# Nanobody substitutions against a DUF4124 domain-containing protein

The target is a DUF4124 domain-containing protein from Muribaculaceae, possibly a single domain of it. Its site spans strands bearing D49, Y75, W77, Y86, E88, L114 and R144, and loops including H51, A109–D113 and I141–Q143. All structures and binding effects here come from computation, not measurement.

Target sequence: MKTGKSHLLPLILGLLICLSCERSGYYNDDQRKRLDLLTATRWTEQSTDSHDPENPIECRQSWSFDKKGKASVTYKWTDKDGNTTYNETQYYDWTFTTENFAVIYLYSATHGDLFWLIEKLTADELRVKAAVMDPVLNPTIPQRRIVLQATMR

Starting nanobody, the initial parent sequence: QVQLVESGGGLVQAGGSLRLSCAASERIFGFGALGWFRQAPGKEREFVAAIYVRLMLTDYADSVKGRFTISRDNNKNTISLQMNSLKPEDTAVYYCAAIDRGRSYFSLEKVAHWGQGTQVTVSS

Predicted starting complex, target first:
């Protein structure tokens, strides 16, 4: 009588193969398209932070991703009087965490982790749900939708 | 060196409201998140609410959703907890808490800075 192979072994190997594809730089056509779209332009979002409803903040974030796994963001926050109250460029490492490239994992020892679940990625729009933990693995984690527009450098 | 100072605790009847405040000695935007824990006598300290500064995102314990609202005052460099429809089981010491920027998730194990606590007592 054979001790059968566990279904968990194929699932674990499937995940490792996906991660190995990213590490080796080998990508299928769909993965290459997502990578090319993400890295072709800057991605800019403008939003309003109303957690202080009497003093809302206009928030701009502009992201750039390269194919070497490096990302940057420039935050610019403007108060209701038009004064810049925050202006900072931050640097992250980034990777995809799933074989279908559905989640962007952004990580920095200085700034912490961000997970972006991609809802839409075209030449013009990147729409994500952002969280502090992987929202595929933790579906009840609070998430904020960010709609970013492609902008030129 | 970071100091968090709570205020606004007290005694209130069931169904009433209180507003807690927490002043930070450093800019709120320099933290990963700020929020509140509470501890009732004989119980473990439990999560109540958090605000993730750079994500512009709030989180609440299920037991307080819809009744409590976390907010901030950018001019006073404070966070606040508006507590409505208070129940006797909300009786606890409420602690302001913060995680450093390099931390992502607001959890008891990751808190780097604690306030002194403020007592909230809800009577029938």
């Amino acid at each position: 009588m054979k001790t059968g192979k566990s279904h968990l072994l194929p699932l674990i190997l499937g995940l490792l193969i996906c991660l190995s594809c990213e590490r080796s730089g080998y990508y299928n056509d769909d993965q290459r398209k997502r990578l090319d779209l993400l890295t072709a332009t800057r991605w800019t979002e403008q939003s309003t932070d109303s957690h202080d409803p009497e003093n809302p903040i206009e928030c701009r974030q502009s992201w750039s991703f390269d194919k070497k796994g490096k990302a940057s963001v420039t935050y610019k926050w403007t108060d209701k009087d038009g004064n810049t109250t925050y202006n900072e460029t931050q640097y992250y490492d980034w990777t995809f965490t799933t074989e279908n490239f559905a989640v962007i994992y952004l990580y920095s020892a200085t700034h912490g982790d961000l997970f972006w679940l991609i809802e839409k990625l075209t030449a013009d729009e990147l729409r994500v749900k952002a969280a502090v933990m992987d929202p595929v693995l933790n579906p009840t984690i609070p998430q904020r939708r960010i709609v970013l527009q492609a902008t030129m450098r | 060196q970071v100091q968090l100072v709570e205020s606004g605790g007290g005694l209130v009847q069931a169904g009433g409201s209180l507003r807690l405040s927490c002043a930070a000695s450093e800019r709120i935007f320099g933290f990963g998140a700020l929020g509140w824990f509470r501890q009732a006598p004989g119980k473990e300290r439990e999560f109540v609410a958090a605000i993730y500064v750079r994500l512009m995102l709030t989180d609440y314990a299920d037991s307080v959703k819809g009744r409590f609202t976390i907010s901030r005052d950018n001019n006073k460099n404070t966070i606040s907890l508006q507590m409505n429809s208070l129940k006797p089981e909300d009786t606890a010491v409420y602690y302001c808490a913060a995680i450093d920027r390099g931390r992502s998730y607001f959890s008891l194990e990751k808190v780097a800075h604690w306030g002194q606590g403020t007592q909230v007592t809800v009577s029938s």

Numbering is sequential along each chain, not by an antibody scheme. Substitutions are always in the nanobody, and each trial is compared with the parent sequence, the best design so far.

Trial 1. For M56F/G102R, predicted binding moves downward. In CDR2, M56 lies against target D49, C59 and R144, whereas the stiffer phenylalanine keeps only C59. In CDR3, R102 trades glycine's backbone hydrogen bond with target T110 for packing. Framework R72 also loses target H51.

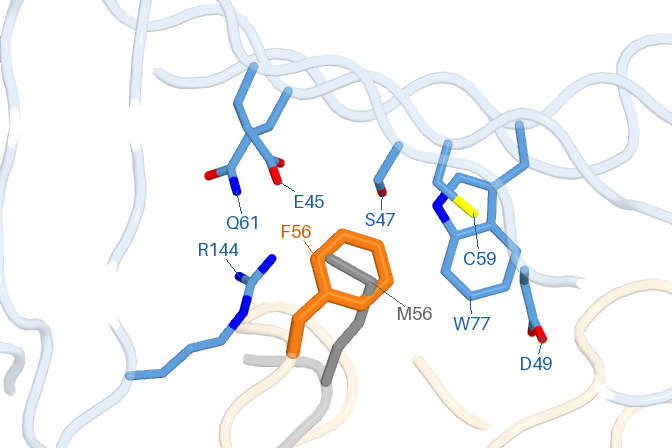
M56F with target D49, C59, W77 and R144, showing the old side chain in gray, the new in orange and target residues in blue. In every panel, a dashed line is a polar contact in that particular model; only those that persist from model to model count as bonds in the text.

Trial 2. The M56W/G102Q variant shows much poorer predicted binding. W56 keeps methionine's partners and adds target H51, while Q102 retains the backbone bond to target T110. However, framework R72 loses H51 and N74 shifts its bond from target D52 to D49, so the bulky indole may disturb neighbouring contacts.

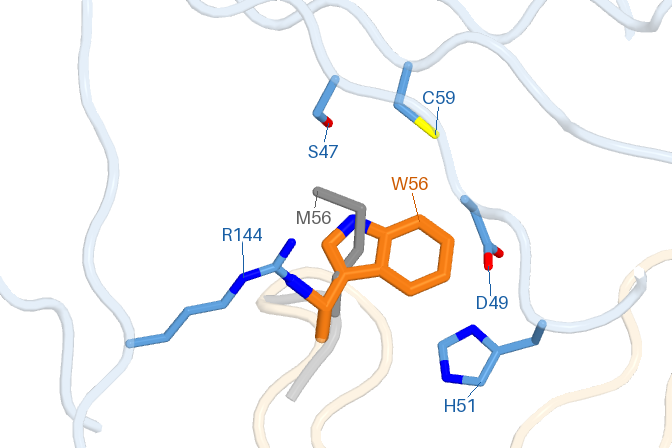
M56W with target D49, H51, C59 and R144.

Trial 3. Computed against the parent sequence, I28T/G32S is positive for binding. Both positions are in CDR1. Neither residue at 28 holds a target contact, and S32 only grazes target H111. Framework N74 gains target I57 while R72 loses H51. These contacts do not clearly explain the gain. Both substitutions are carried forward.

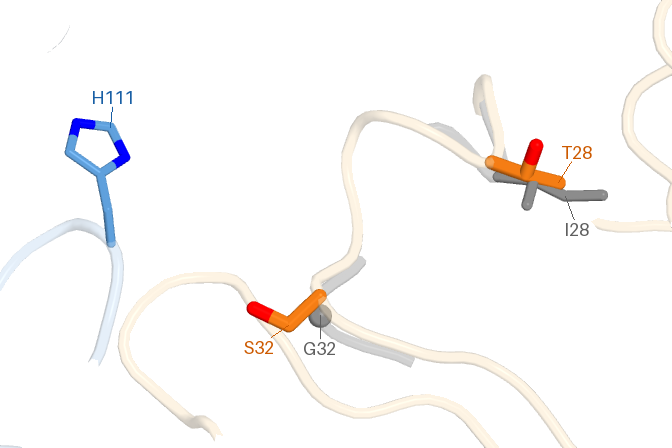
G32S and I28T with target H111.

Trial 4. The Y52D/Y105W variant, modelled with the target, is seemingly a far weaker binder and has no reliable placement. In the parent sequence, CDR2 Y52 rests on target V132, and CDR3 Y105 on target M133 and I141. Aspartate may suit this nonpolar surface badly, and tryptophan may be too large.

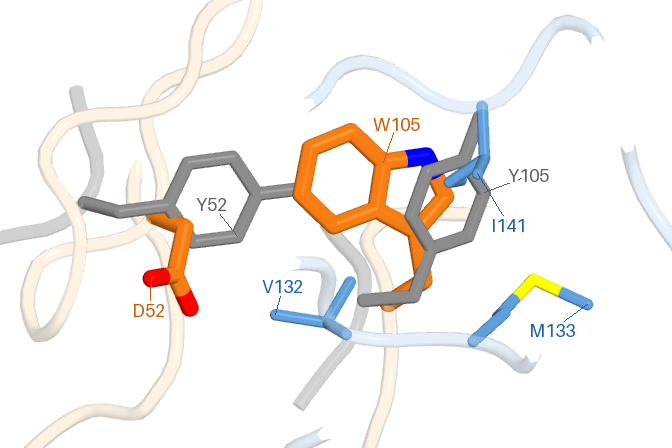
Y105W and Y52D with target V132, M133 and I141.

Trial 5. S32L/R103H leaves predicted binding about level. Leucine reaches target H111 and G112, and CDR3 H103 hydrogen-bonds to target D113 where arginine only brushed G112. Meanwhile, nanobody R101 loses its salt bridge to target E88, so gains and losses may cancel. The parent sequence stays.

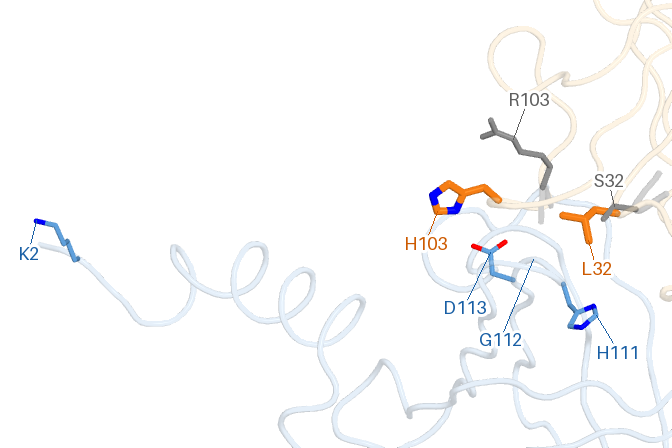
R103H and S32L with target H111, G112 and D113.

Trial 6. The R54L/M56E variant shows much poorer predicted binding. In CDR2, L54 keeps arginine's contacts with target Y75 and Y86 and adds W77, but cannot hydrogen-bond through its side chain. E56 only skims the surface methionine covered, and its charge may be unwelcome near target D49.

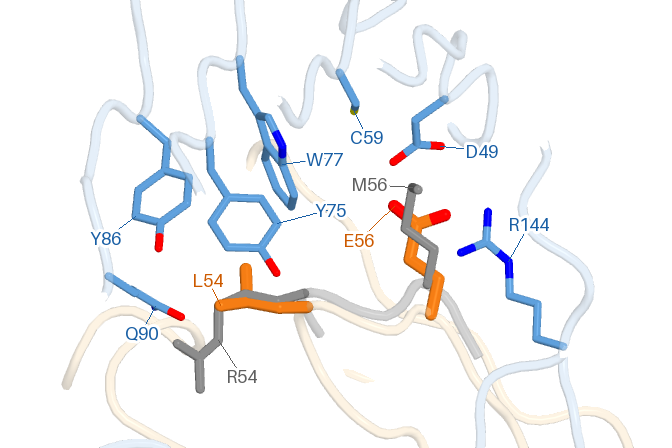
R54L and M56E with target D49, C59, Y75, W77, Y86 and R144.

Trial 7. Computed against the parent sequence, F29Y/Y52S is strongly negative for binding, and the complex cannot be modelled with confidence. CDR1 F29, which lies against target W77 and Y86, gains a hydroxyl. Serine removes the ring covering target V132, plausibly the greater disruption, though the effects are not separated.

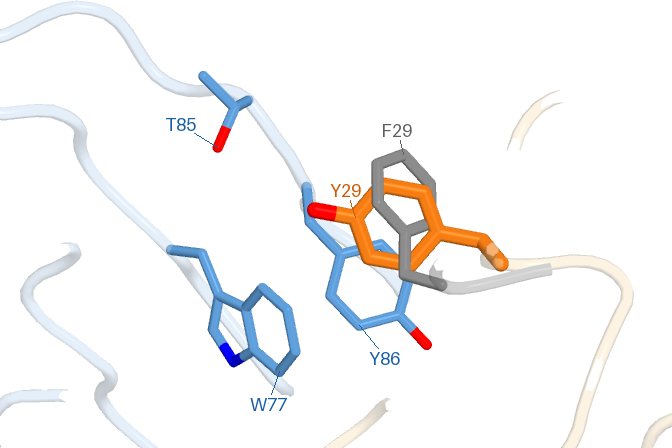
F29Y laid onto the parent sequence's pose, with target W77, T85 and Y86.

Trial 8. The modelled M56D/G102R variant is seemingly a stronger binder. D56 keeps only target R144, whose charge it complements, and R102 packs against target T110 in place of glycine's backbone bond. Nanobody R27 gains target Y86, F29 gains Y75, and R54 bonds to the G112 backbone. G102R also appeared in trial 1, suggesting that a short side chain at 56 helps, although the parent sequences differ. Both substitutions are kept.

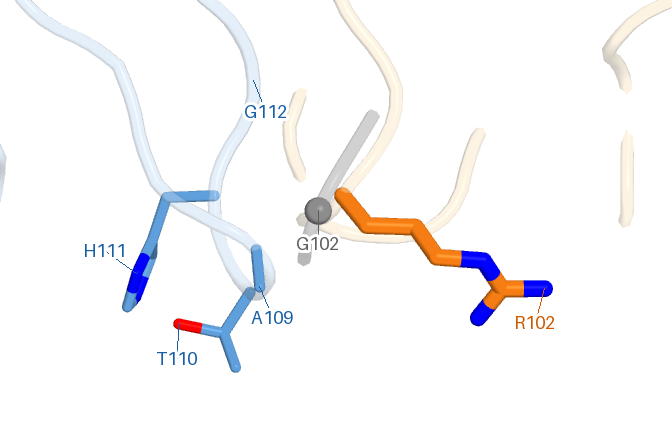
G102R with target A109, T110, H111 and G112.

Trial 9. For L55F/R102P, predicted binding moves sharply downward, with no dependable docking. CDR2 L55 normally sits against target L114, A130 and A131, with its backbone bonded to R144. Phenylalanine may overfill that nonpolar patch, while proline restricts the CDR3 backbone beside target T110.

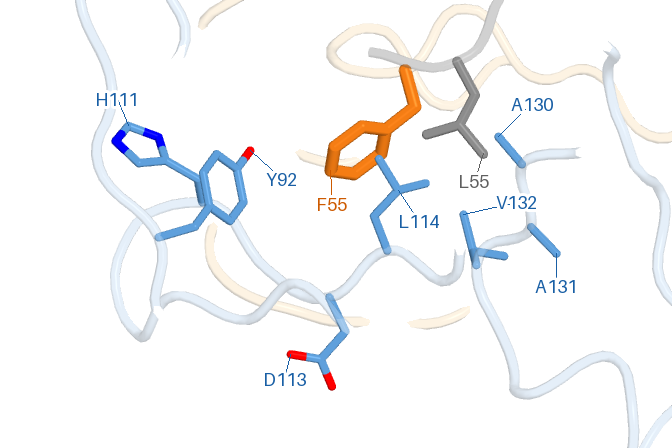
L55F with target L114, A130, A131 and V132.

Trial 10. The T58P/R103Q variant shows better predicted binding. Before and after, CDR2 position 58 only brushes target P142, and position 103 target G112. Nanobody R101 gains a hydrogen bond to target Y86, while D56 eases away from R144. The benefit may be indirect, perhaps through loop shape. This variant becomes the parent sequence.

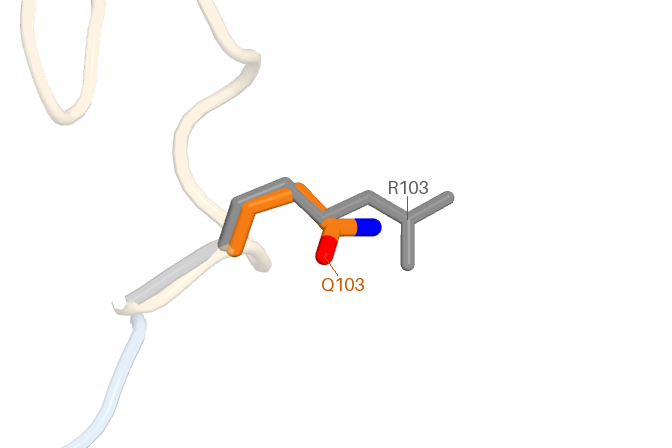
R103Q, with no target residue close enough to be drawn.

Trial 11. Computed against the parent sequence, the double reversion T28I/R102G is negative for binding. Position 28 still holds no target contact, and G102 recovers its backbone bond to target T110. However, nanobody R54 switches from the target G112 backbone to H111, and N74 loses its backbone bond to target D49, which may outweigh that recovery.

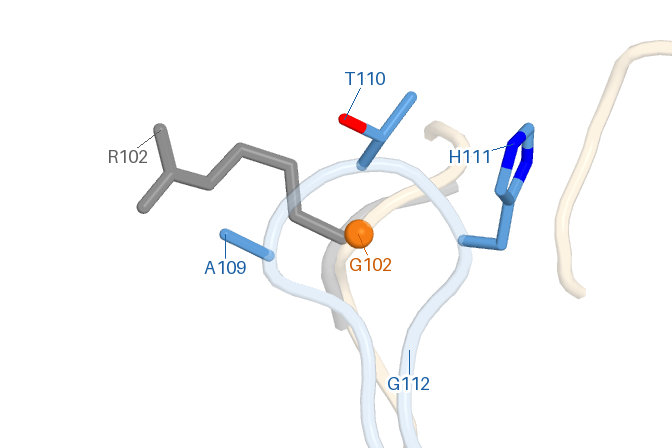
R102G with target A109, T110, H111 and G112.

Trial 12. The modelled F29S/R54F variant is seemingly a far weaker binder. Serine loses target Y75. F54 lies against target Y75, W77 and Y86, giving up arginine's hydrogen bonds to Y92 and G112 and its contact with L114. Supplying the ring from position 54 apparently cannot replace the original arrangement.

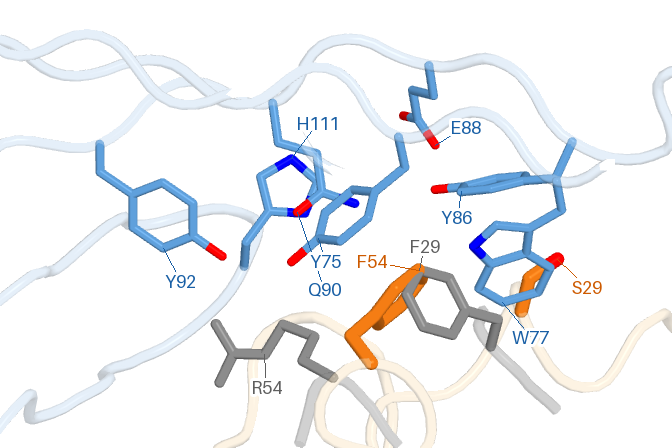
R54F and F29S with target Y75, W77, Y86 and Y92.

Trial 13. F29N/Y52V sends predicted binding sharply downward. Of target Y75, W77 and Y86, asparagine retains only Y86, and valine scarcely reaches target V132. The nanobody shifts, losing hydrogen bonds from R54, N74 and R101. The aromatic rings probably help hold it in register.

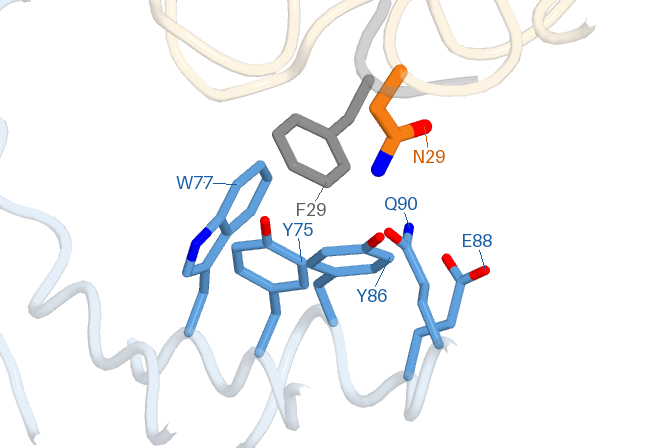
F29N with target Y75, W77 and Y86.

Trial 14. The F29Y/R101N variant shows poorer predicted binding. Y29 keeps target W77 and Y86 but loses Y75. In CDR3, N101 preserves the contacts with target H111 and G112, but the short, neutral side chain forfeits arginine's salt bridge to E88 and hydrogen bond to Y86. Either loss could contribute.

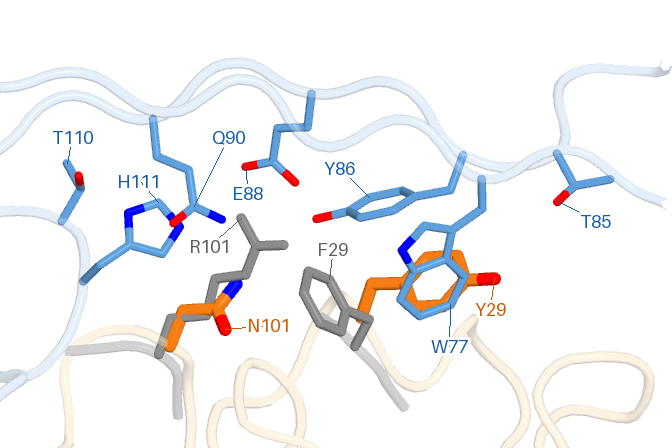
R101N and F29Y with target W77, Y86, E88 and H111.

Trial 15. Computed against the parent sequence, L55Q/D56A is strongly negative for binding. Q55 keeps target L114 and A130 but loses A131, and the backbone bond to target R144 passes to A56. Burying a polar amide on this nonpolar patch is probably costly, and alanine removes a negative charge near R144.

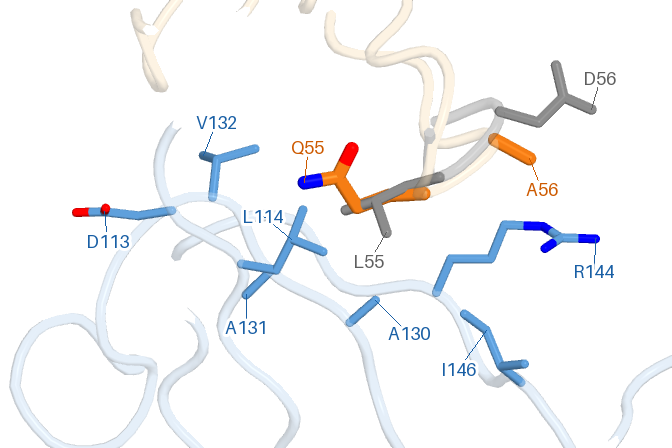
L55Q and D56A with target L114, A130, A131 and R144.

Trial 16. The modelled F29K/L57P variant is seemingly a far weaker binder, and its position on the target is uncertain. Lysine puts a charge where F29 met the target's aromatic cluster. Proline replaces the CDR2 leucine lying along target P142, Q143 and R144, and may distort the loop.

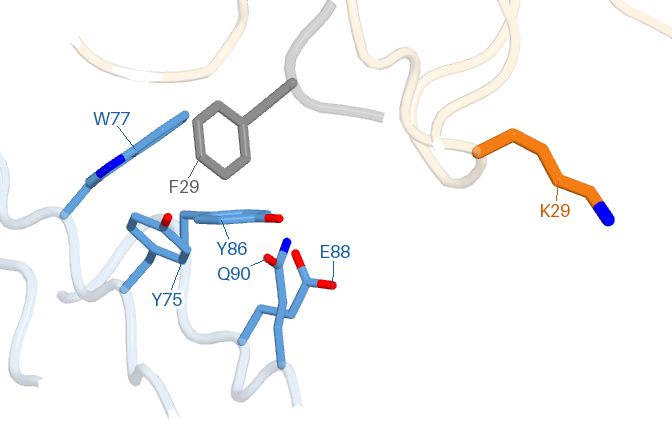
F29K laid onto the parent sequence's pose, with target Y75, W77 and Y86.

Trial 17. For D56R/L108E, predicted binding moves downward. Where aspartate only grazed target R144, arginine hydrogen-bonds to S47 and lies against D49, C59 and W77. It also brings positive charge beside R144, and nanobody F29 loses target Y75, so repulsion or crowding may outweigh the added contact. CDR3 position 108 makes no lasting contact either way.

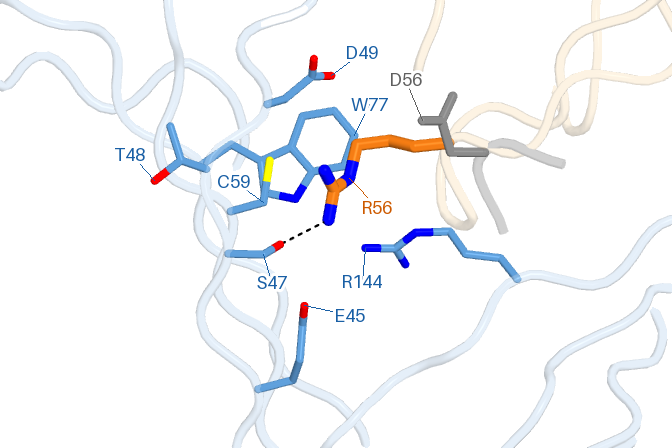
D56R with target S47, D49, C59, W77 and R144.

Trial 18. The R54M/L55Y variant shows much poorer predicted binding and settles into no trustworthy pose. Methionine cannot reproduce arginine's hydrogen bonds to target Y92 and G112. Tyrosine, like phenylalanine earlier, may be too bulky for the patch at target L114, A130 and A131.

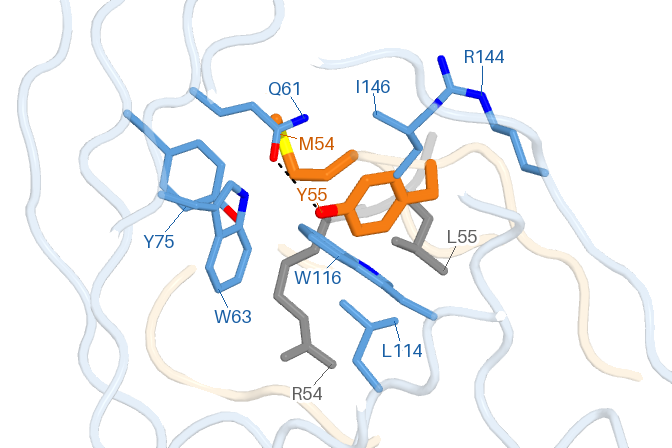
L55Y and R54M with target Y75, L114 and R144.

The best design is the trial 10 variant, carrying I28T/G32S/M56D/T58P/G102R/R103Q. It is predicted to bind far better than the start, with a confidently modelled interface.

Final sequence: QVQLVESGGGLVQAGGSLRLSCAASERTFGFSALGWFRQAPGKEREFVAAIYVRLDLPDYADSVKGRFTISRDNNKNTISLQMNSLKPEDTAVYYCAAIDRRQSYFSLEKVAHWGQGTQVTVSS

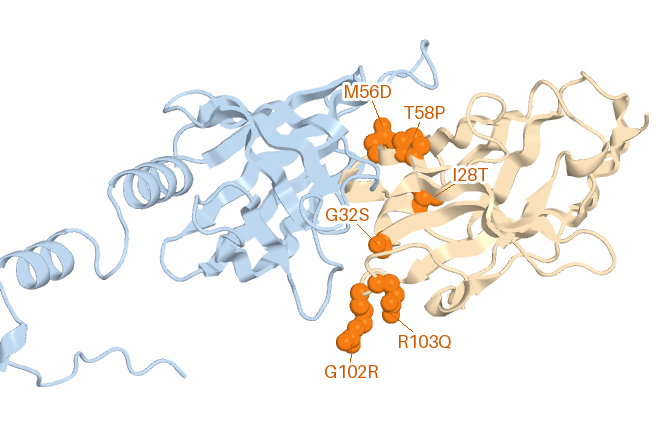
The whole final complex, with the target in pale blue, the nanobody in pale orange and side chains that differ from the start as orange spheres.

The predictions favor keeping a core of original nanobody residues, though paired substitutions leave each one's share uncertain. Phenylalanine at 29 meets target Y75, W77 and Y86. Tyrosines at 52 and 105 cover target V132 and M133/I141, respectively. Leucine at 55 fits target L114, A130 and A131, and leucine at 57 follows P142–R144. Arginine at 54 bonds to target Y92 and G112, and arginine at 101 to Y86 and E88. Framework residues 72–75 add contacts around target D49, H51 and N55.

Around this core, the predictions favor short, acidic D56 together with R102, and the peripheral pairs T28/S32 and P58/Q103. They disfavor removing the rings at 29 or 52, losing either core arginine, aromatic or polar residues at 55, bulky or positive residues at 56, and proline at 57 or 102. Extra contacts alone do not reliably improve predicted binding.